# Shaping a minibinder against a bacterial response regulator

The target was a bacterial response regulator transcription factor, possibly a single domain of it.

Target sequence: RAAEARQRISCLSLREREVLDRLAEGCSNKAIARDLEISPRTVEIHRMKMMGKLGARHAAEAVRLRIEATGLGDVA

Starting binder sequence: MTLAEQVAERVIAEHRRRGSPSTKAGRESFVIEIAFAILSELPDEIADDRPIEAVLSRAFDVVEREWARANGQ

A model of the two together, with the target as the first chain:
């Protein structure tokens, strides 16, 4: 399961991965846009592309896949 | 035809087919959804921040103009 999750995440572009990482930290689209110095609209496109590549229908599913890929469910 | 023009045409077609939301925030989501459908078919190498920004800016302008025109210019 961790290996499958890592394989899916390896298909993300750099921007898509950066968005996923910040979503996992609870950042809003506006906060992500500020961090990456791009518009919230552009963040939304990268987020949607990321979710499509992961097969996730919700942000929570994408974040869960990221956690599985790290193999660290016990750290909080 | 440019990518921005393709997205703009799709936005106009969808606005005419089913209407667009009455709020500006709703129209933004409407535009983003349609833009994503086209942009997601592109290779990652050309779906960079700047091309995406240009496409979205053009599409948003188009939807606002079409909404204003439909509601009395």
């Amino acid at each position: 399961r961790a290996a499958e999750a890592r394989q899916r995440i390896s298909c993300l572009s750099l921007r898509e991965r950066e968005v996923l990482d910040r979503l996992a930290e609870g950042c809003s689209n506006k906060a992500i846009a500020r961090d990456l110095e791009i518009s919230p609209r552009t963040v939304e496109i990268h987020r949607m592309k990321m979710m499509g590549k992961l097969g996730a229908r919700h942000a929570a599913e994408a974040v869960r896949l990221r956690i599985e890929a790290t193999g660290l469910g016990d750290v909080a | 035809m440019t990518l921005a023009e393709q997205v703009a045409e799709r936005v106009i077609a969808e606005h005419r087919r089913r209407g667009s939301p009455s709020t500006k925030a709703g129209r933004e989501s409407f535009v983003i959804e349609i833009a994503f459908a086209i942009l997601s078919e592109l290779p990652d190498e050309i779906a960079d921040d700047r091309p995406i920004e240009a496409v979205l800016s053009r599409a948003f302008d188009v939807v606002e103009r079409e909404w204003a025109r439909a509601n009395g210019q």

All structures and effects on binding described here are computational predictions, not measurements.

## Helix 2 and its neighbours

The first trial changed the binder's Glu33 to Leu and Leu39 to Phe in helix 2, and Phe60 to Met in helix 3. Predicted binding was about the same, so the starting design remained the reference, the design to beat. The start had no reliable placement on the target. In the variant, Phe39 rested against target Ile45, Leu33 grazed target Met48, and Met60 found no lasting partner. These small hydrophobic contacts apparently added little.

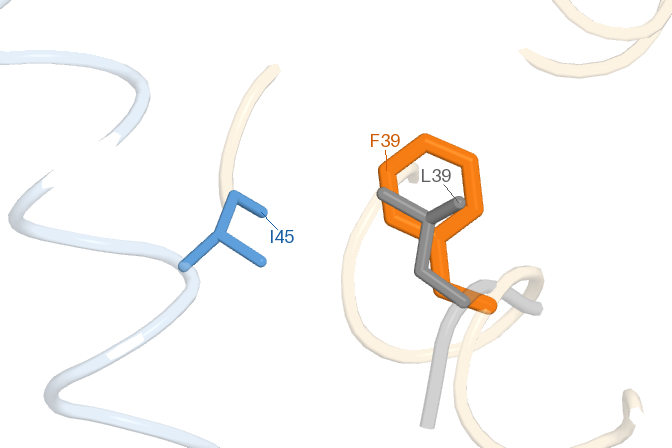
Leu39 to Phe beside target Ile45, with the old side chain gray, the new one orange and target residues blue. These views use one predicted model apiece and draw its polar contacts as dashes; the discussion ignores those that don't recur across predictions.

The second trial changed Leu39 to Arg and Ser40 to Pro in helix 2, and Glu53 to Leu in helix 3. This variant was predicted to bind more weakly. It had no dependable contacts to interpret, although proline, which lacks a backbone amide hydrogen, may have disturbed the helix.

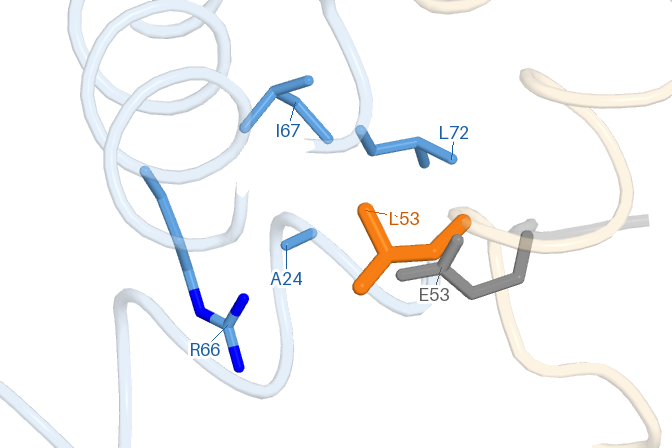
Glu53 to Leu near target Ala24, Arg66, Ile67 and Leu72, with the old binder laid onto the new pose.

Next, Phe36 to Trp in helix 2, with Ile52 to Gln and Glu53 to His in helix 3, was predicted to be harmful. The set enlarged an aromatic ring, made a hydrophobic site polar and removed a charge, but docking stayed too uncertain to show which mattered.

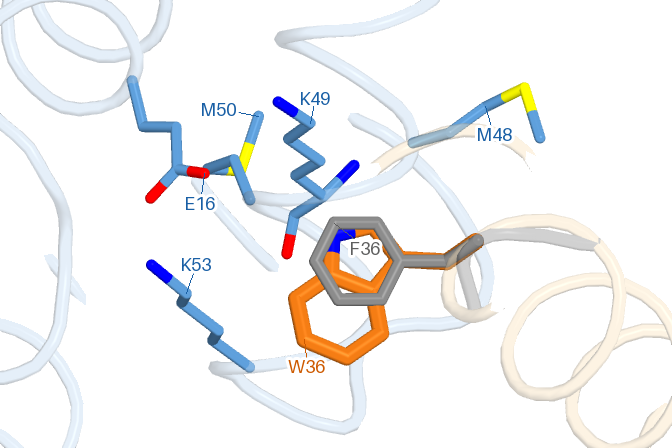
Phe36 to Trp near target Met48, Lys49 and Lys53, with the old binder laid onto the new pose.

Changing Glu28 to Ser in helix 2, Ala47 to Leu in the following loop and Leu56 to His in helix 3 also weakened predicted binding. The binder again found no settled position, leaving the loss unexplained.

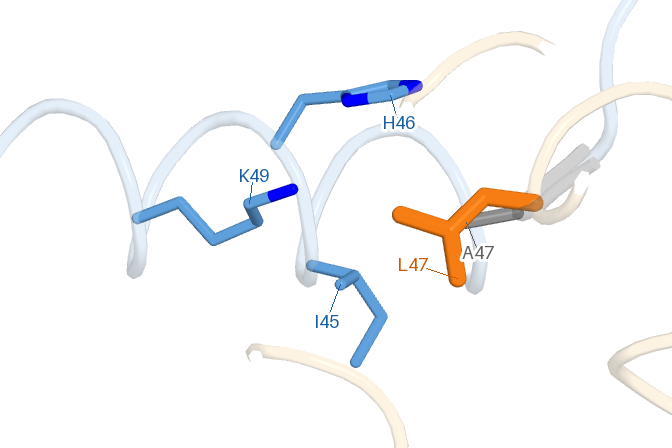
Ala47 to Leu near target Ile45, His46 and Lys49, with the old binder laid onto the new pose.

The fifth trial paired Phe36 to Tyr with Glu53 to Lys and was predicted to be harmful. It kept a bulky ring at one site and reversed the charge at the other, without yielding a trustworthy interface.

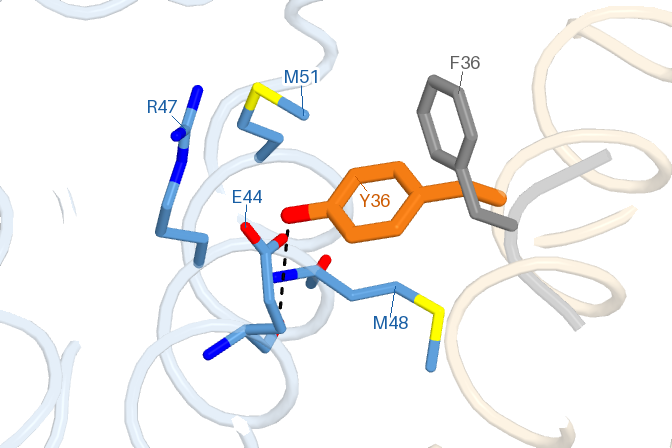
Phe36 to Tyr near target Glu44, Arg47, Met48 and Met51, with the old binder laid onto the new pose.

With Phe36 to Ile, plus Asp49 to Glu and Ile52 to Lys in helix 3, the binder was predicted to bind more weakly. Its placement remained unclear, so contacts offered no explanation.

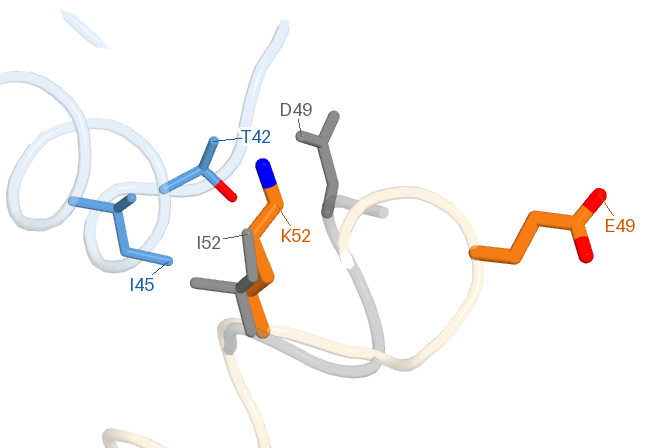
Asp49 to Glu and Ile52 to Lys near target Thr42 and Ile45, with the old binder laid onto the new pose.

The seventh trial changed Lys24 to Arg, Ser29 to Arg and Phe36 to Ala, all in helix 2. The variant was predicted to bind more tightly and became the reference. The binder now took up a defined position, with Ala36 against target Met48, while neither arginine made a consistent contact. Alanine's methyl group may have let the helix approach where larger side chains could not, though no trial tested that change alone.

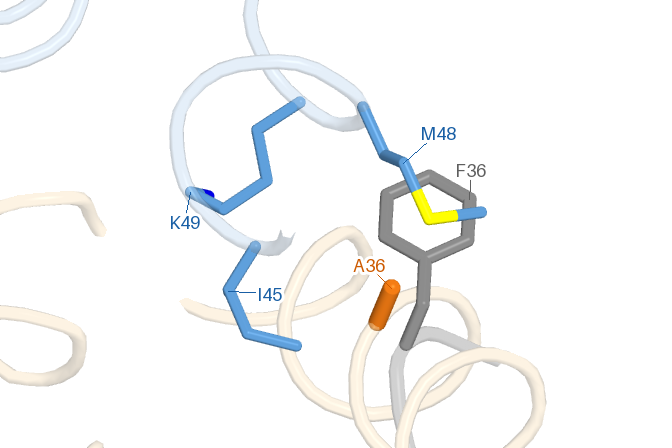
Phe36 to Ala with target Ile45, Met48 and Lys49.

## Helix 3 and the loop before it

On this new reference, Glu28 to Gln, Ile52 to Leu and Glu53 to Arg were predicted to be very harmful. Binder Glu28 had formed a salt bridge with target Arg41, Ile52 had nestled against target Thr42 and Ile45, and Glu53 had hydrogen-bonded to target Ser39 and Thr42. Afterwards the binder lost its defined position. Glutamine lacks the charge for a salt bridge, and arginine cannot replace glutamate as a hydrogen-bond acceptor, so either could have contributed.

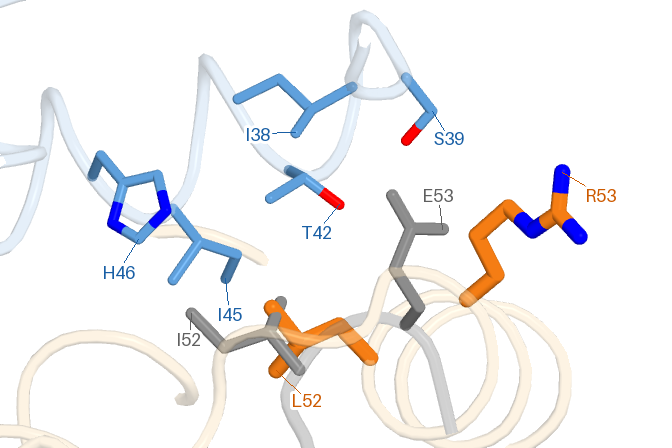
Ile52 to Leu and Glu53 to Arg with target Ser39, Thr42 and Ile45.

The ninth trial combined two loop changes, Asp44 to Glu and Ala47 to Thr, with Glu53 to Arg. Predicted binding was far weaker, and docking became unreliable. Binder Asp44 had formed salt bridges with target Lys49 and Lys53, whereas Ala47 had only brushed target His46 and Lys49. A longer acid might have fitted those lysines poorly, but the arginine shared with the previous trial could also explain the loss.

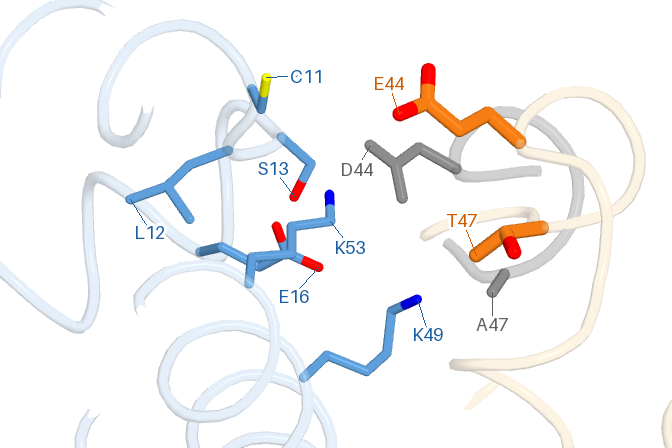
Asp44 to Glu and Ala47 to Thr near target Ser13, Glu16, Lys49 and Lys53, with the variant laid onto the earlier pose.

Asp48 to Glu in the loop, together with Asp49 to Glu and Glu53 to Ala, was likewise predicted to be very harmful. Binder Asp48 had scarcely reached target Arg15, but Asp49 had formed a salt bridge with it, leaned on target Ile38 and hydrogen-bonded to target His46. No clear binding arrangement survived. Lengthening Asp49 may have misaligned that network, while alanine removed the hydrogen-bonding group at position 53.

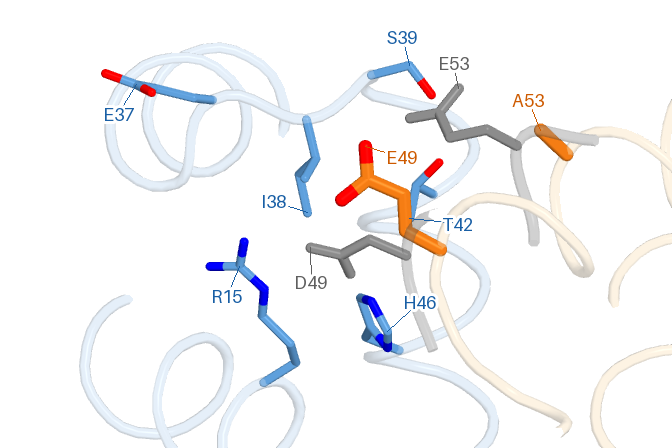
Asp49 to Glu and Glu53 to Ala with target Arg15, Ile38, Ser39, Thr42 and His46.

The eleventh trial changed Ile52 to His and Leu56 to Ser, giving a variant predicted to bind far more weakly. Both original side chains had pressed against target Ile45, with Leu56 also lying along target Arg41. The variant could not be placed reliably, probably because the polar replacements dismantled a shared hydrophobic patch.

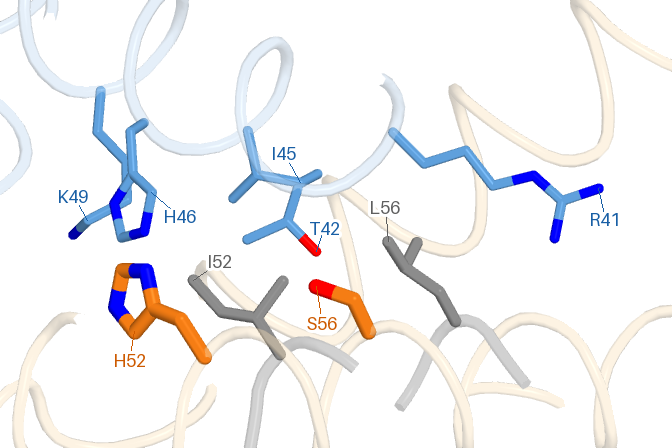
Ile52 to His and Leu56 to Ser near target Arg41, Thr42 and Ile45, with the variant laid onto the earlier pose.

## The contact face and its surroundings

His15 to Tyr in helix 1, with Asp61 to Glu and Glu66 to Asp in helix 3, was predicted to be helpful, and all three entered the reference. None of these positions steadily touched the target before or after. Elsewhere, binder Ile52 gained contact with target His46, and the backbone of binder Leu39 lost a hydrogen bond to target Lys49. The benefit may have been indirect, as these shifts did not clearly explain it.

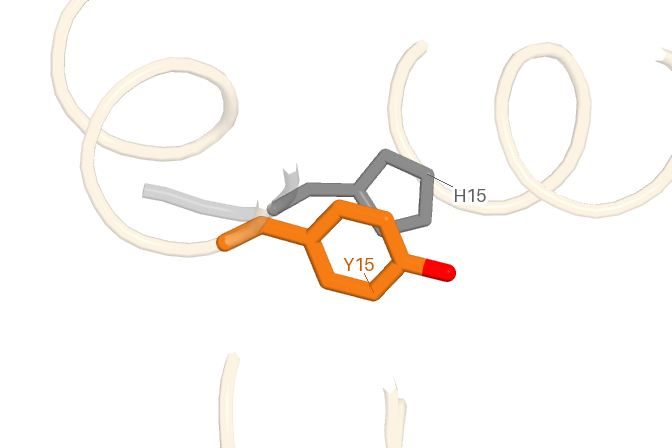
His15 to Tyr, with no target residue close enough to draw.

The thirteenth trial changed Ala36 to Val, Ser40 to Gln and Leu56 to Val, and predicted binding fell sharply. Binder Ala36 had sat against target Met48, Ser40 had skimmed target Lys49, and Leu56 had covered target Arg41 and Ile45. The variant had no convincing placement. Valine may have been too large at position 36 and too short at 56, and its branching near the backbone also suits helices less well.

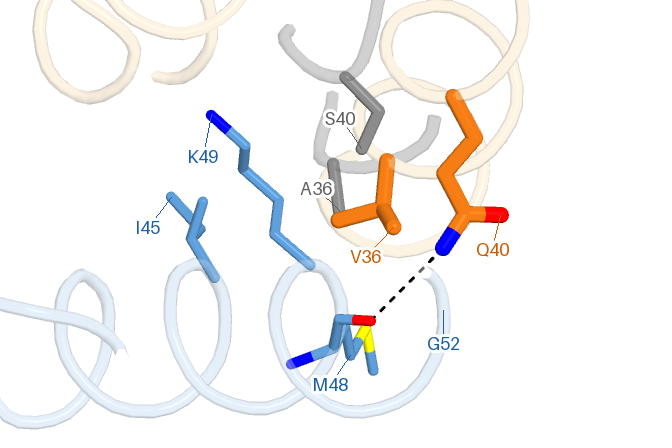
Ala36 to Val and Ser40 to Gln with target Ile45, Met48, Lys49 and Gly52.

A variant carrying Glu28 to Trp, Ile52 to Gln and Glu53 to His was predicted to bind far more weakly. It no longer docked in a defined way. Binder Glu53 made only glancing contacts in this reference, so the loss may have owed more to removing Glu28's salt bridge with target Arg41 and Ile52's fit against target Thr42, Ile45 and His46.

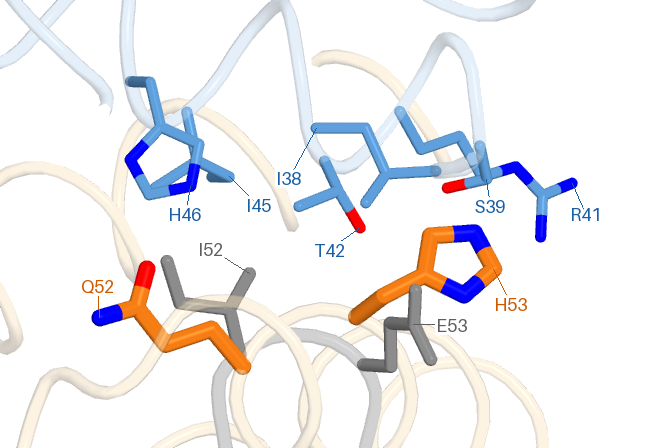
Glu53 to His and Ile52 to Gln near target Ser39, Thr42, Ile45 and His46, with the variant laid onto the earlier pose.

The fifteenth trial changed Ile46 to Glu in the loop and Pro51 to Phe in helix 3. The result was predicted to bind far more tightly and became the reference. Neither position held a lasting target contact in either design. Binder Leu39 now settled against target Ile45, while binder Arg24 came near target Arg41, a potentially repulsive pairing. Replacing the proline or making the loop more polar may have adjusted the binder's shape, but contacts alone did not explain so large a gain.

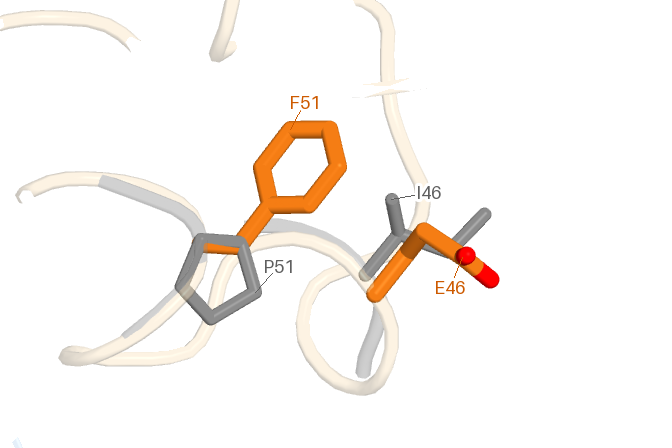
Ile46 to Glu and Pro51 to Phe, with no target residue close enough to draw.

Ser40 to Asn, Asp49 to Asn and Phe60 to Trp were together predicted to be very harmful. Binder Asn40 went beyond serine's light touch, contacting target Lys49 and Lys53 and hydrogen-bonding to the backbone of Lys49. Trp60 lay against target Arg41, as phenylalanine had. Asn49 kept the contacts with target Ile38 and His46 but lost the salt bridge to target Arg15, and binder Asp44 lost its bridge to target Lys49. The missing charge pairs plausibly outweighed the new contacts.

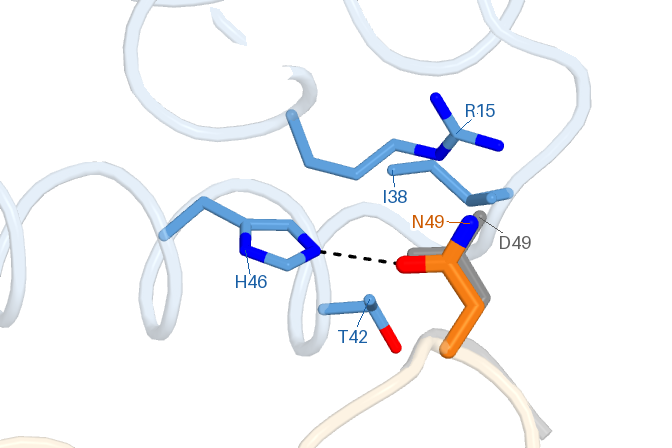
Asp49 to Asn with target Arg15, Ile38, Thr42 and His46.

## The whole interface

The best design came from the fifteenth trial and was predicted to bind far more tightly than the start, through a confidently modelled interface. It carried His15 to Tyr, Lys24 to Arg, Ser29 to Arg, Phe36 to Ala, Ile46 to Glu, Pro51 to Phe, Asp61 to Glu and Glu66 to Asp.

Final binder sequence: MTLAEQVAERVIAEYRRRGSPSTRAGRERFVIEIAAAILSELPDEEADDRFIEAVLSRAFEVVERDWARANGQ

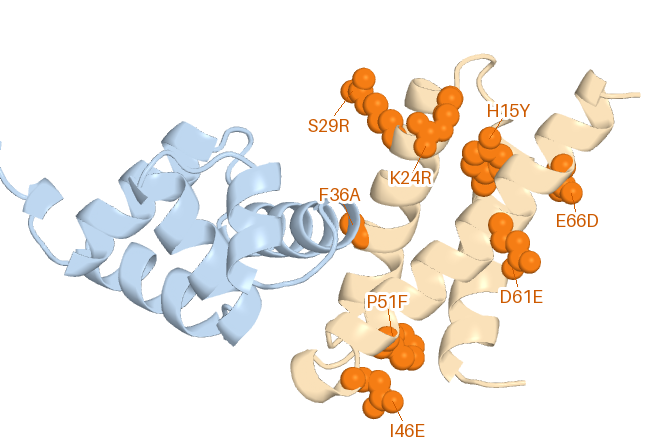
The final complex, with the target pale blue, the binder pale orange and side chains that differ from the start as orange spheres.

The predictions favored a hydrophobic centre, with binder Ile32, Leu39, Ile52 and Leu56 around target Ile45, Phe60 along target Arg41, and a small Ala36 against target Met48. Around it they favored acidic side chains: Glu28 for target Arg41, Asp44 for target Lys49 and Lys53, Asp49 for target Arg15 and His46, and Glu53 for target Thr42. Away from direct contact, they strongly favored binder Glu46 and Phe51 as a pair.

Because changes came in groups, each single-position preference remains an inference. With that caution, the predictions favored avoiding side chains larger than alanine at binder position 36, polar ones at 52 and 56, and any change that removed the charge or altered the reach of those four interface acids.